What a nanobody needs to hold an acidic, greasy and basic patch on a NifU-family protein

Look first at the surface to be covered. It lies mostly on helices, with some loop and a little strand at its edge, and it has three characters side by side: an acidic corner, a greasy middle and a scatter of basic residues. It belongs to the SUF system NifU family Fe-S cluster assembly protein from Verrucomicrobiota bacterium, a family that helps build iron-sulfur clusters. The binder is a nanobody, a single antibody domain that makes contact mainly through three loops, CDR1, CDR2 and CDR3. The structures here are computed, and whether each change helps, harms or leaves binding alone is likewise a calculation, not a measurement.

Target sequence: MMDIDELYQSIILDHSKRPRNFGELPPPATKGEGYNPACGDEVTVFVKEAPDHTVEQIRFTGQACAICMASTSLMTTQVKGKTVADALKLKESFVQFLTTEAEPPKGLGNLLALSGVKKFPQRLKCATLGWHAFSEALKNARD

Starting nanobody: QVQLQESGGGLVQPGGSLRLSCAASGTTSIILFRGWYRQAPGKERELVASIFFAGRTSYAESVEGRFTISRDNVKNTLYLQMNSLKPEDTAMYYCRDYIYDSWGQGTQVTVSS

The two are predicted to dock like this:
């Protein structure tokens, strides 16, 4: 039987090697960018919002470490189909999960595979870069 | 994309110790998914030790209790501390990046009786 550490590692490896929703979206999708000057990680997230304010389409591109790639890939699978409000709430929950000793909130799903980031605070920016780019894309869509 | 460089091998007597290092460089290297393998002459390469993202370690039965894998995420370096070495530990030792399926050049460990 696969234990939890093996499962979490396999999720991270899978999403970093075969990122979901990888690629660009053309207009009217908007984009947001994330850049980590300390290590050179770069991601761009493309979002198309439906008229009911759900995340209709999401894709991303980038050149980044495996943690950043996996986190961004997992993000796209988790926010697709959610309302923008719920997706941003999920972002807040995920960041809180990584930065505090609080019990994991419900609804993180496979994002729990990134729990190891808690032991490496220097990797926090890697794990959150795609989420910040996502927030920027949503902000840019509104103006 | 990761470039791996092993070091720390050498000739040692039975019961001795060695510490192997694997320095990683490249654009997106992380040490969280690296493991150590070894290959003795005429044998297939075998997994010796792994370290998971959350820090749990796993070892081949033949080395458990004698070898310790560790990492320094700041230096981007993986280590293998080898104690109580035996002649059957003689092999070329490789580190591996699981994400890009990259290998180092290897470092020779020879335990002579």
């Amino acid at each position: 039987m696969m234990d939890i550490d093996e499962l979490y590692q396999s999720i991270i490896l899978d999403h970093s090697k075969r990122p979901r929703n990888f690629g660009e979206l053309p207009p009217p999708a908007t984009k947001g960018e994330g850049y980590n000057p300390a290590c050179g990680d770069e991601v761009t997230v493309f979002v198309k919002e439906a008229p009911d304010h759900t995340v209709e389409q999401i894709r991303f591109t980038g050149q980044a470490c495996a943690i950043c790639m996996a986190s961004t890939s997992l993000m796209t699978t988790q926010v697709k189909g959610k309302t923008v409000a719920d997706a941003l709430k999920l972002k807040e929950s995920f960041v809180q999960f990584l930065t505090t000793e609080a019990e994991p909130p419900k609804g993180l799903g496979n994002l729990l595979a990134l729990s190891g980031v808690k032991k490496f605070p220097q990797r926090l920016k890697c794990a959150t870069l795609g989420w910040h780019a996502f927030s920027e894309a949503l902000k840019n869509a509104r103006d | 994309q990761v470039q791996l460089q092993e070091s720390g091998g050498g000739l040692v007597q039975p019961g001795g110790s060695l510490r192997l290092s694997c320095a990683a460089s490249g654009t997106t290297s992380i040490i969280l998914f690296r493991g150590w393998y070894r290959q003795a002459p005429g044998k297939e390469r075998e997994l010796v030790a792994s370290i998971f993202f959350a820090g749990r370690t796993s070892y081949a039965e033949s080395v458990e209790g004698r070898f310790t894998i560790s990492r320094d995420n700041v230096k981007n370096t993986l280590y293998l501390q080898m104690n109580s070495l035996k002649p059957e530990d003689t092999a070329m030792y490789y580190c591996r990046d699981y994400i890009y399926d990259s290998w180092g050049q290897g470092t020779q460990v020879t335990v002579s009786s």

Residues are numbered sequentially along each chain, not by an antibody scheme. On the target, D3, D5 and E6 form the acidic corner, I12, L13, A66 and I67 the greasy middle, and K17, K119 and R123 the basic points. The starting nanobody has no placement on this surface that the model can be trusted on, so its contacts cannot be read at first.

What happens when two aromatic residues change at once, F33S in CDR1 and F53Y in CDR2? What either phenylalanine touches beforehand is unclear. The pair is predicted to impair binding, and the incumbent stays. The new contacts are just as unclear, so they explain nothing. One may suspect the loss of a large greasy side chain at 33, but the two substitutions are not separated.

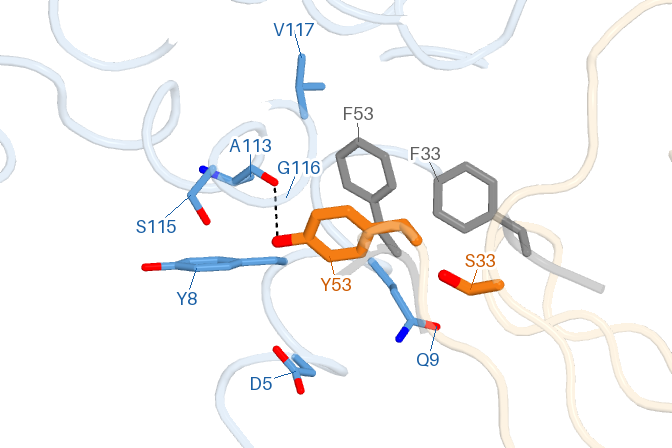
Close-up of F33S+F53Y, with the old side chains in gray, the new ones in orange and target residues in blue, among them Q9, G116 and V117. Throughout, dashed lines are the polar contacts of just the one model drawn; only those that persist from model to model count as bonds in the text.

Can a greasy CDR1 residue give way to an acidic one? The next step is I30E, again with no reliable view of what I30 touches. This time the design is predicted to bind more tightly, and I30E is carried forward. Yet E30 shows no lasting contact with the target, so the contacts do not account for the gain.

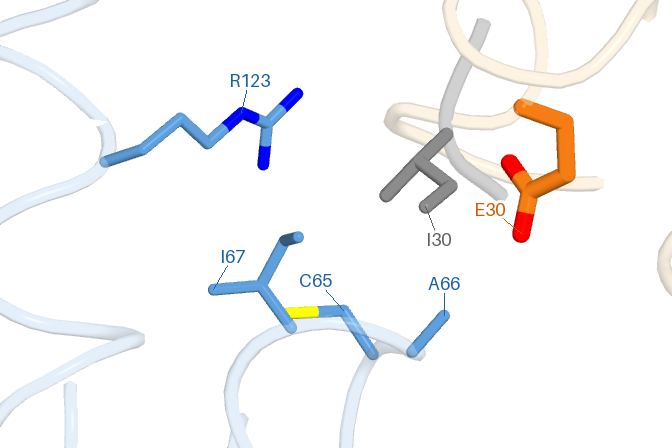
Close-up of I30E, with target residues C65, A66, I67 and R123.

The incumbent's contacts can now be read. F33 lies against Q9, I12, L13, A66 and I67, while R56 in CDR2 forms salt bridges with D3 and D5. What, then, of F33W+R56E? The modelled interaction gets much weaker, and the incumbent is kept. No trustworthy placement remains to inspect. Reversing the charge at 56 probably sets acid against acid, though the larger aromatic at 33 may share the blame.

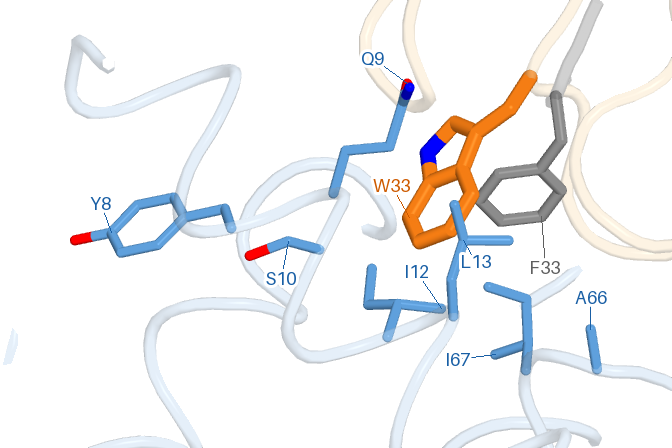
Close-up of F33W, laid onto the earlier design's pose, with target residues including Q9, I12, L13, A66 and I67.

Suppose R56 becomes small and neutral instead, with a slight enlargement nearby: R56S+S58T. R56 still has its salt bridges to D3 and D5, while S58 has no steady contact. Does the design tolerate it? Binding is predicted to be far weaker, so neither substitution is kept. The new contacts cannot be read with confidence. Losing the positive charge is a plausible cause, but S58T is not ruled out.

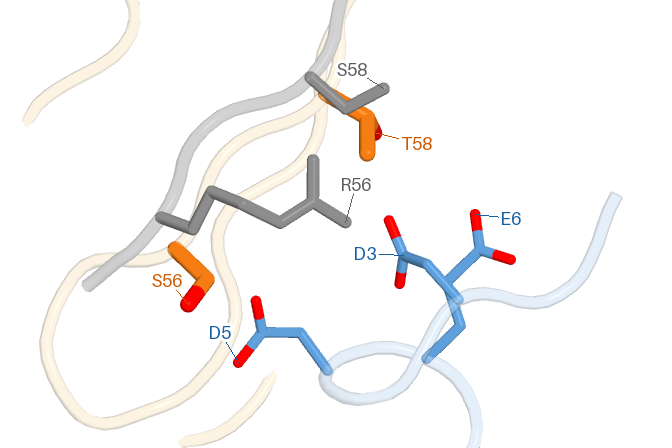
Close-up of R56S+S58T, laid onto the earlier design's pose, with target residues D3, D5 and E6.

Must the ring at position 52 be greasy? F52, in CDR2, rests against D5, E6 and Q9, and F52H replaces it with a smaller, more polar ring. The substitution is predicted to impair binding severely, and F52 stays. With no reliable placement for H52, the cause can only be inferred: the smaller, more polar ring probably covers this spot less well.

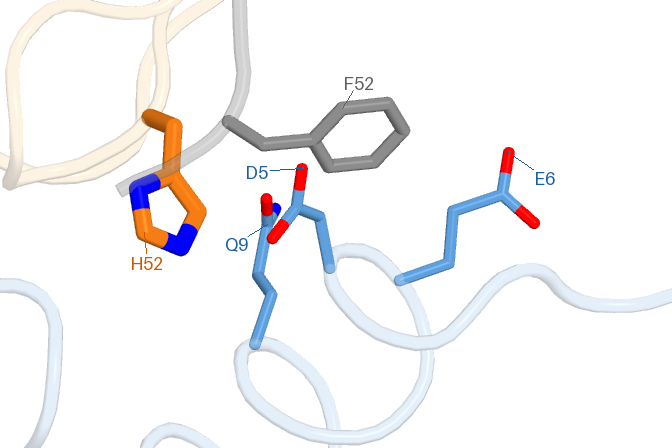
Close-up of F52H, with target residues D5, E6 and Q9.

Over in CDR3, D101 forms a salt bridge with the target's K17. Could a greasy residue serve there, as in D101I? The model expects a large loss of binding, and the incumbent is unchanged. I101 has no dependable placement, but isoleucine has no charge with which to answer a lysine, which is the likely reason.

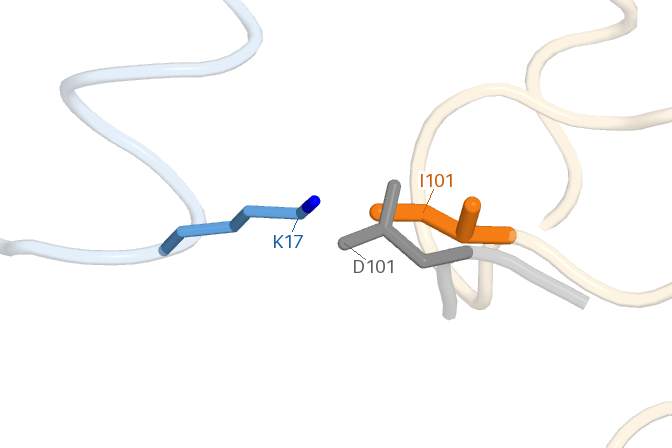
Close-up of D101I, with target residue K17.

Back to position 56, this time alone. R56 pairs with D3 and D5; would a large aromatic with a polar tip, R56Y, do as well? It is predicted to bind far more weakly, and R56 remains. The resulting contacts are again uncertain. Tyrosine brings bulk but no positive charge for the two aspartates, and that may be what costs it.

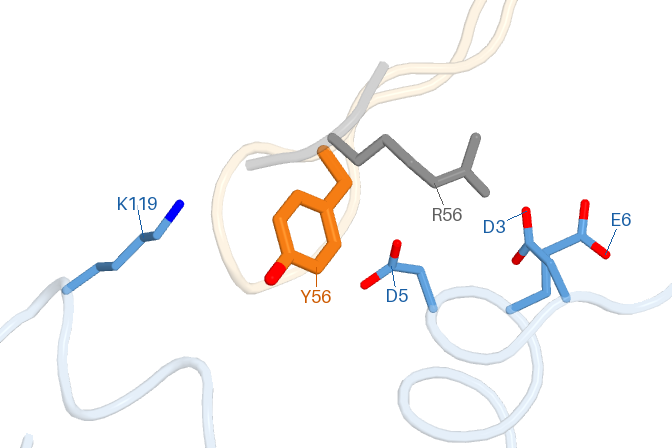
Close-up of R56Y, laid onto the earlier design's pose, with target residues D3, D5, E6 and K119.

Now consider S29W+R56S. In CDR1, S29 only grazes C65 and R123, while R56 holds its salt bridges. Does a big new aromatic change matters when the arginine is given up? The modelled interaction gets far stronger, and both substitutions join the incumbent. W29 now lies against C65, R123 and C126. S56 hydrogen-bonds to D3 and D5, and its backbone also bonds to D5. F53 gains a backbone hydrogen bond to Q9 but leaves L114, and A54 settles against D5. The broad tryptophan probably adds contact area, but the pair shares the credit. Arginine's charge, at least, is not indispensable in this setting.

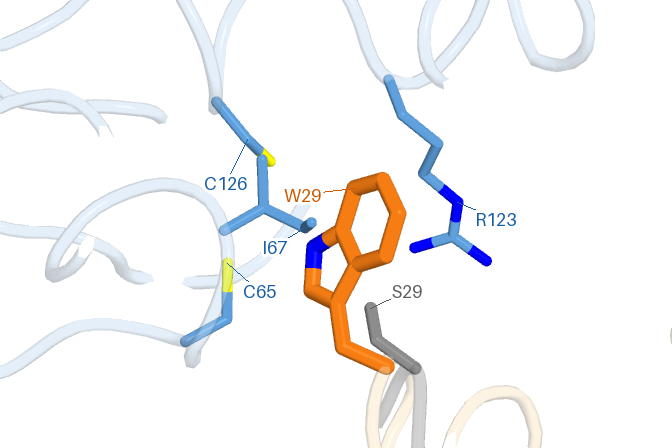
Close-up of S29W, with target residues C65, I67, R123 and C126.

What if a basic residue enters CDR1 while CDR2 loses a methyl group? The step is T28R+A54G. T28 skims C39 and R123; A54 rests against D5, and its backbone hydrogen-bonds to K119. The pair is predicted to improve binding, and both are carried forward. The new contacts are modest: R28 lightly meets C39, G40 and Q63, and G54 lightly meets D5, G116 and K119. N73, in the framework, now reaches F120. These contacts do not clearly explain the gain, nor do they show which substitution earns it.

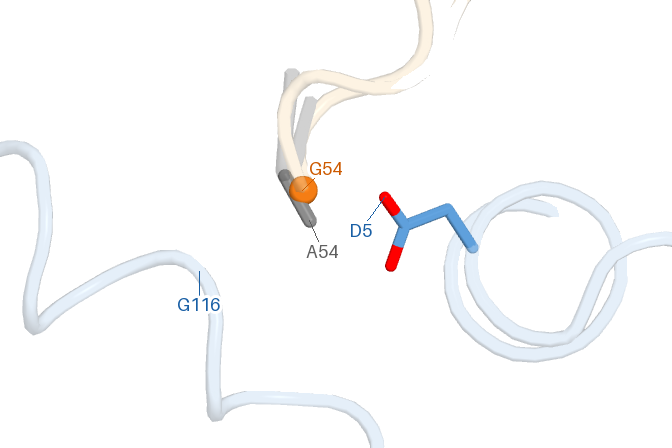
Close-up of A54G, with target residues D5 and G116.

By now E30 has found a partner: it forms a salt bridge with R123. Y98, in CDR3, lies against L13, and its backbone hydrogen-bonds to K17. Are both side chains needed, or will E30I+Y98Q do? Predicted binding is about the same, and the incumbent is retained. I30 still rests on R123, without the salt bridge. Q98 keeps both of Y98's contacts and adds a hydrogen bond to Q9. Elsewhere, W29 hydrogen-bonds to the backbone of C39, L32 meets L13, and N73 gains a backbone bond to R123, while F33 pulls away from Q9, I12 and L13. Gains and losses may roughly cancel.

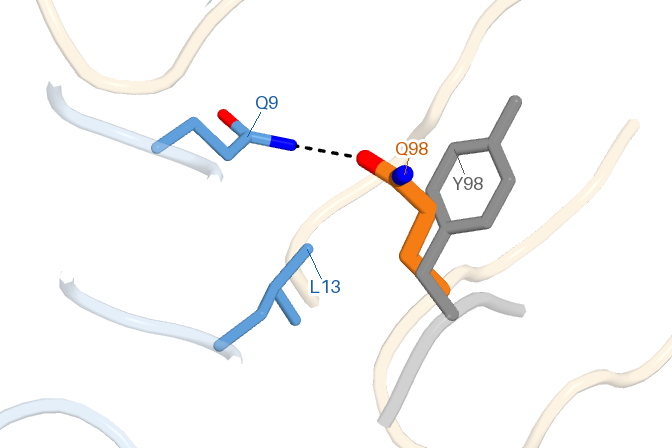
Close-up of Y98Q, with target residues Q9 and L13.

How much room is there at G55, whose backbone hydrogen-bonds to D5? G55S adds only a small polar side chain. Even so, the design is predicted to bind far more weakly, and the glycine stays. S55 keeps no steady contact. E30 comes off R123, F33 loses Q9 and I67, and L32 moves onto I67. Even a small side chain may be too much here, where glycine has none.

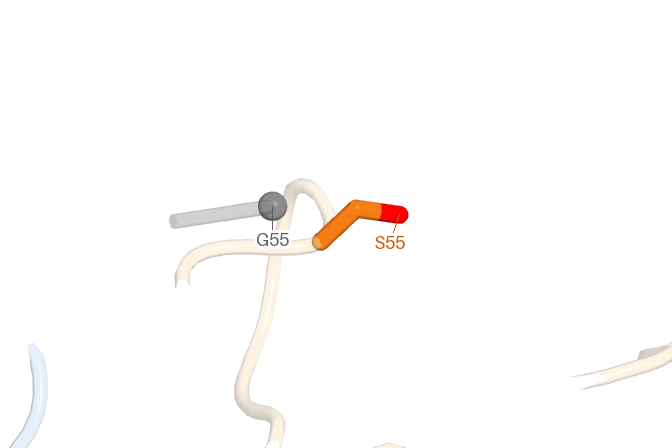
Close-up of G55S, with the old binder laid onto the new pose and no target residue near enough to be drawn.

S56 hydrogen-bonds to D3 and D5. Could a greasy side chain of moderate size, S56L, take its place? The predicted effect is a large loss of binding, and S56 is kept. L56 lies against D5, E6 and Q9 but makes no hydrogen bonds. E30 again leaves R123, F33 loses Q9 and I67, L32 shifts to I67, and the binder's R96 ends up near K17, like charge near like. Leucine probably fails to satisfy the polar, acidic surroundings.

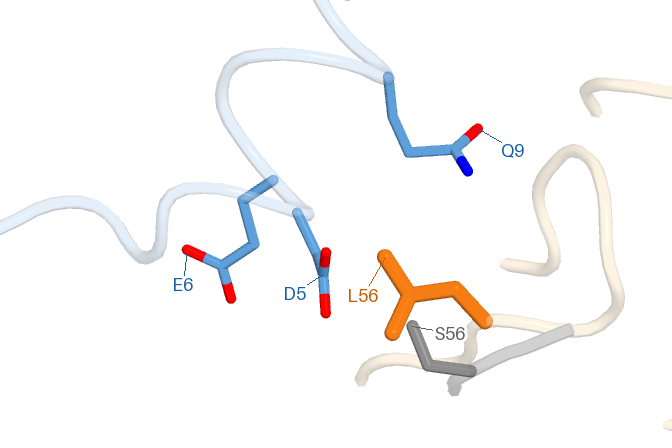
Close-up of S56L, with the old binder laid onto the new pose and target residues D5, E6 and Q9.

Does the size of a greasy residue matter in CDR3? I99 touches L13 and A66, and I99V trims it slightly. The modelled interaction is essentially unchanged, so the incumbent stands. V99 keeps A66 but loses L13, while E30 gains a backbone hydrogen bond to R123. Valine is nearly as greasy as isoleucine, which probably explains the tolerance.

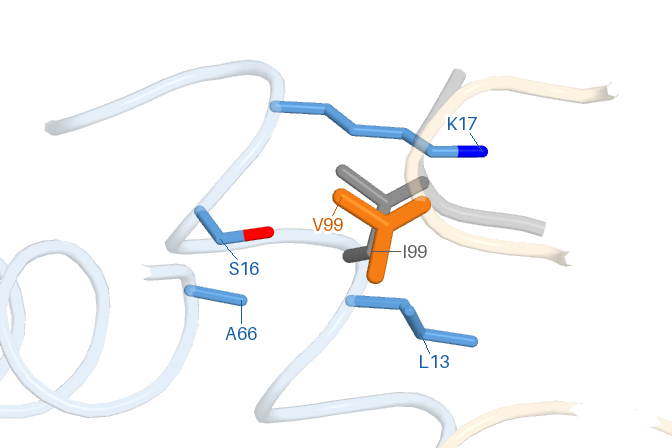
Close-up of I99V, with target residues L13, S16, K17 and A66.

F33 still spans Q9, I12, L13, A66 and I67, and Y98 still meets L13 and K17. Can both shrink, as F33L+Y98N? Together they are predicted to impair binding greatly, and neither is adopted. L33 has no steady contact left, whereas N98 keeps the contacts of Y98. That points towards the lost aromatic at 33, although the step does not isolate it.

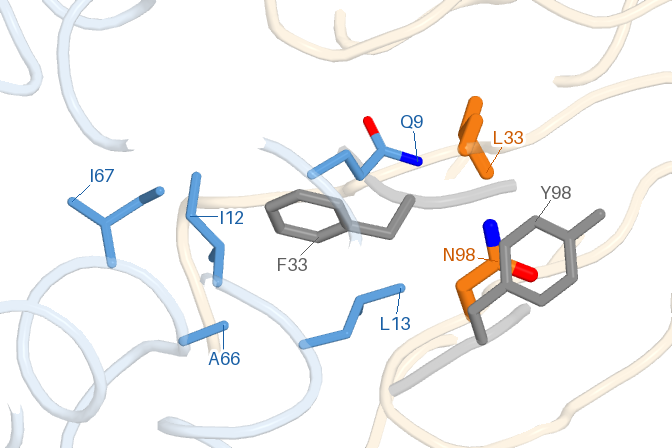
Close-up of F33L+Y98N, with target residues Q9, I12, L13, A66 and I67.

What if CDR1 gives back both of its charges, R28T+E30I? R28 lightly meets C39, G40 and Q63, and E30 forms its salt bridge with R123. The result is a much weaker predicted interaction, and both charged residues stay. T28 only brushes C39, and I30 only brushes R123. The lost salt bridge is a likely contributor, but E30I came at no net cost beside Y98Q, so the loss of R28 may matter too.

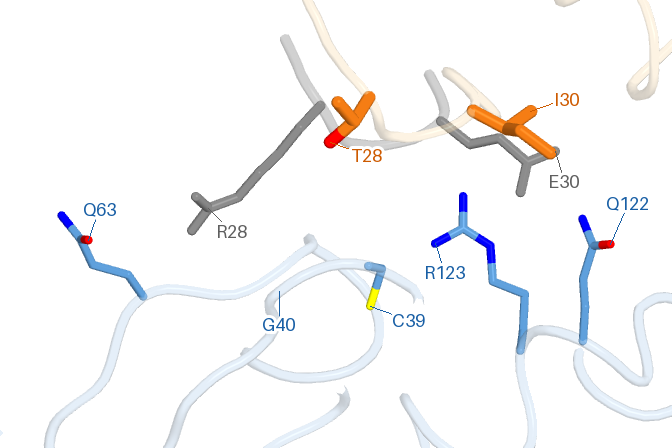
Close-up of R28T+E30I, with target residues C39, G40, Q63, Q122 and R123.

Position 98 has accepted glutamine in company. Will it accept a lysine on its own, Y98K? Y98 touches L13, and its backbone bonds to K17. This substitution is predicted to weaken binding greatly, and Y98 remains. Oddly, K98 keeps the same listed contacts, so they do not explain the loss. A positive charge brought close to K17 is one plausible reason.

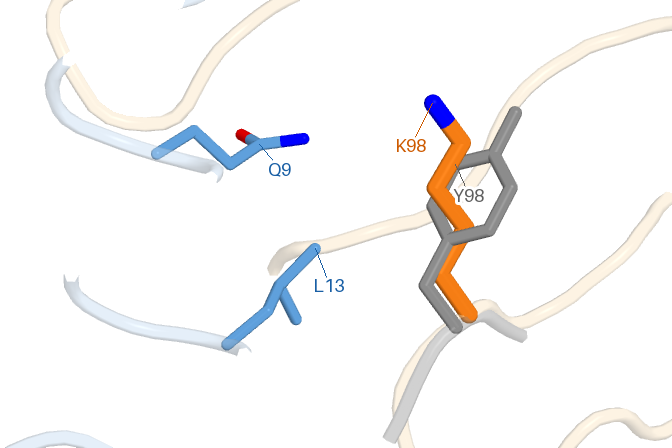
Close-up of Y98K, with target residues Q9 and L13.

And if position 99 becomes polar while the acid at 30 is removed, E30I+I99T? I99 rests on L13 and A66, and E30 pairs with R123. Binding is predicted to become far weaker, and the incumbent holds. T99 makes only light contact with L13, K17 and A66; I30 stays on R123 without its salt bridge; S56 loses its backbone bond to D5. Threonine's polarity probably suits the greasy patch poorly, but the two changes remain entangled.

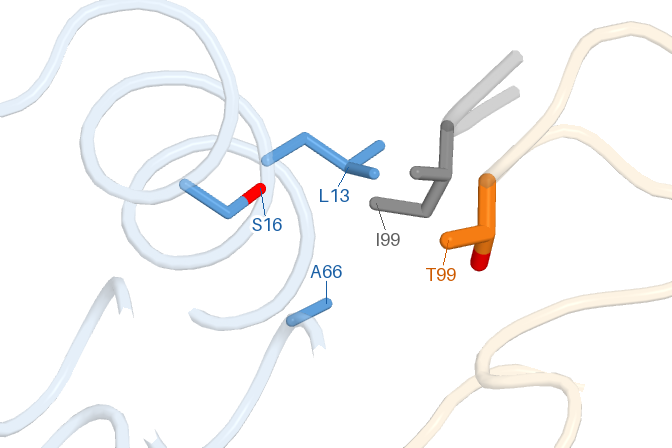
Close-up of I99T, with target residues L13, S16 and A66.

So which design stands at the end? It is the one carrying T28R, S29W, I30E, A54G and R56S, and it is predicted to bind far more tightly than the starting nanobody, with a placement the model now supports.

Best design: QVQLQESGGGLVQPGGSLRLSCAASGTRWEILFRGWYRQAPGKERELVASIFFGGSTSYAESVEGRFTISRDNVKNTLYLQMNSLKPEDTAMYYCRDYIYDSWGQGTQVTVSS

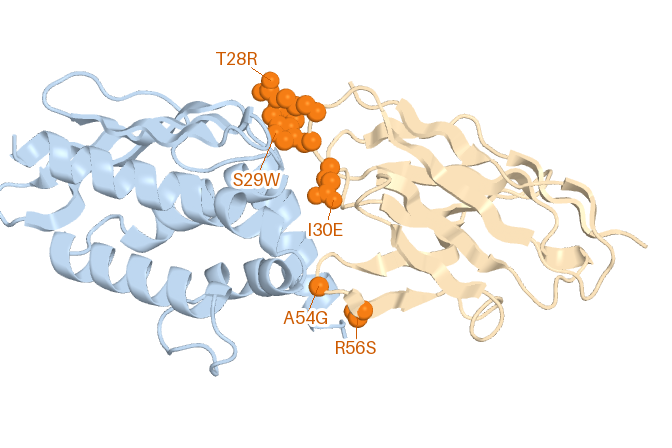
The whole final complex, with the target in pale blue, the binder in pale orange and the side chains that differ from the start as orange spheres.

What does this target want from a binder? For the greasy middle, the predictions favor a large aromatic at 33: serine, tryptophan and leucine all lose there, though always beside another change. F53, which reaches I12, I67, G116, V117 and F120, belongs to the same core, but its only test is also a paired one. F52 has clearer support, since histidine fails alone. Position 99 should stay greasy: valine serves about as well as isoleucine, while threonine fails in company.

For the acidic corner, the predictions favor a small hydrogen-bonding serine at 56 once W29 is present. Before that, arginine does better than tyrosine, and better than glutamate or serine in their paired tests. Leucine is to be avoided. Next door, G55 should remain glycine, and G54 is acceptable as part of a winning pair.

For the basic points, an acid at 101 answers K17, and E30 can answer R123. E30 helps when introduced alone, yet its loss is tolerated beside Y98Q, so it looks useful rather than essential. At 98, tyrosine works and glutamine can, but lysine should be avoided. Along the edge, W29 appears to widen the contact around C65 and also reaches D41, while R28 is favored only as part of pairs. In short, the predictions favor aromatic bulk over the middle, hydrogen bonds at the aspartates, and acids, not bases, facing K17 and R123.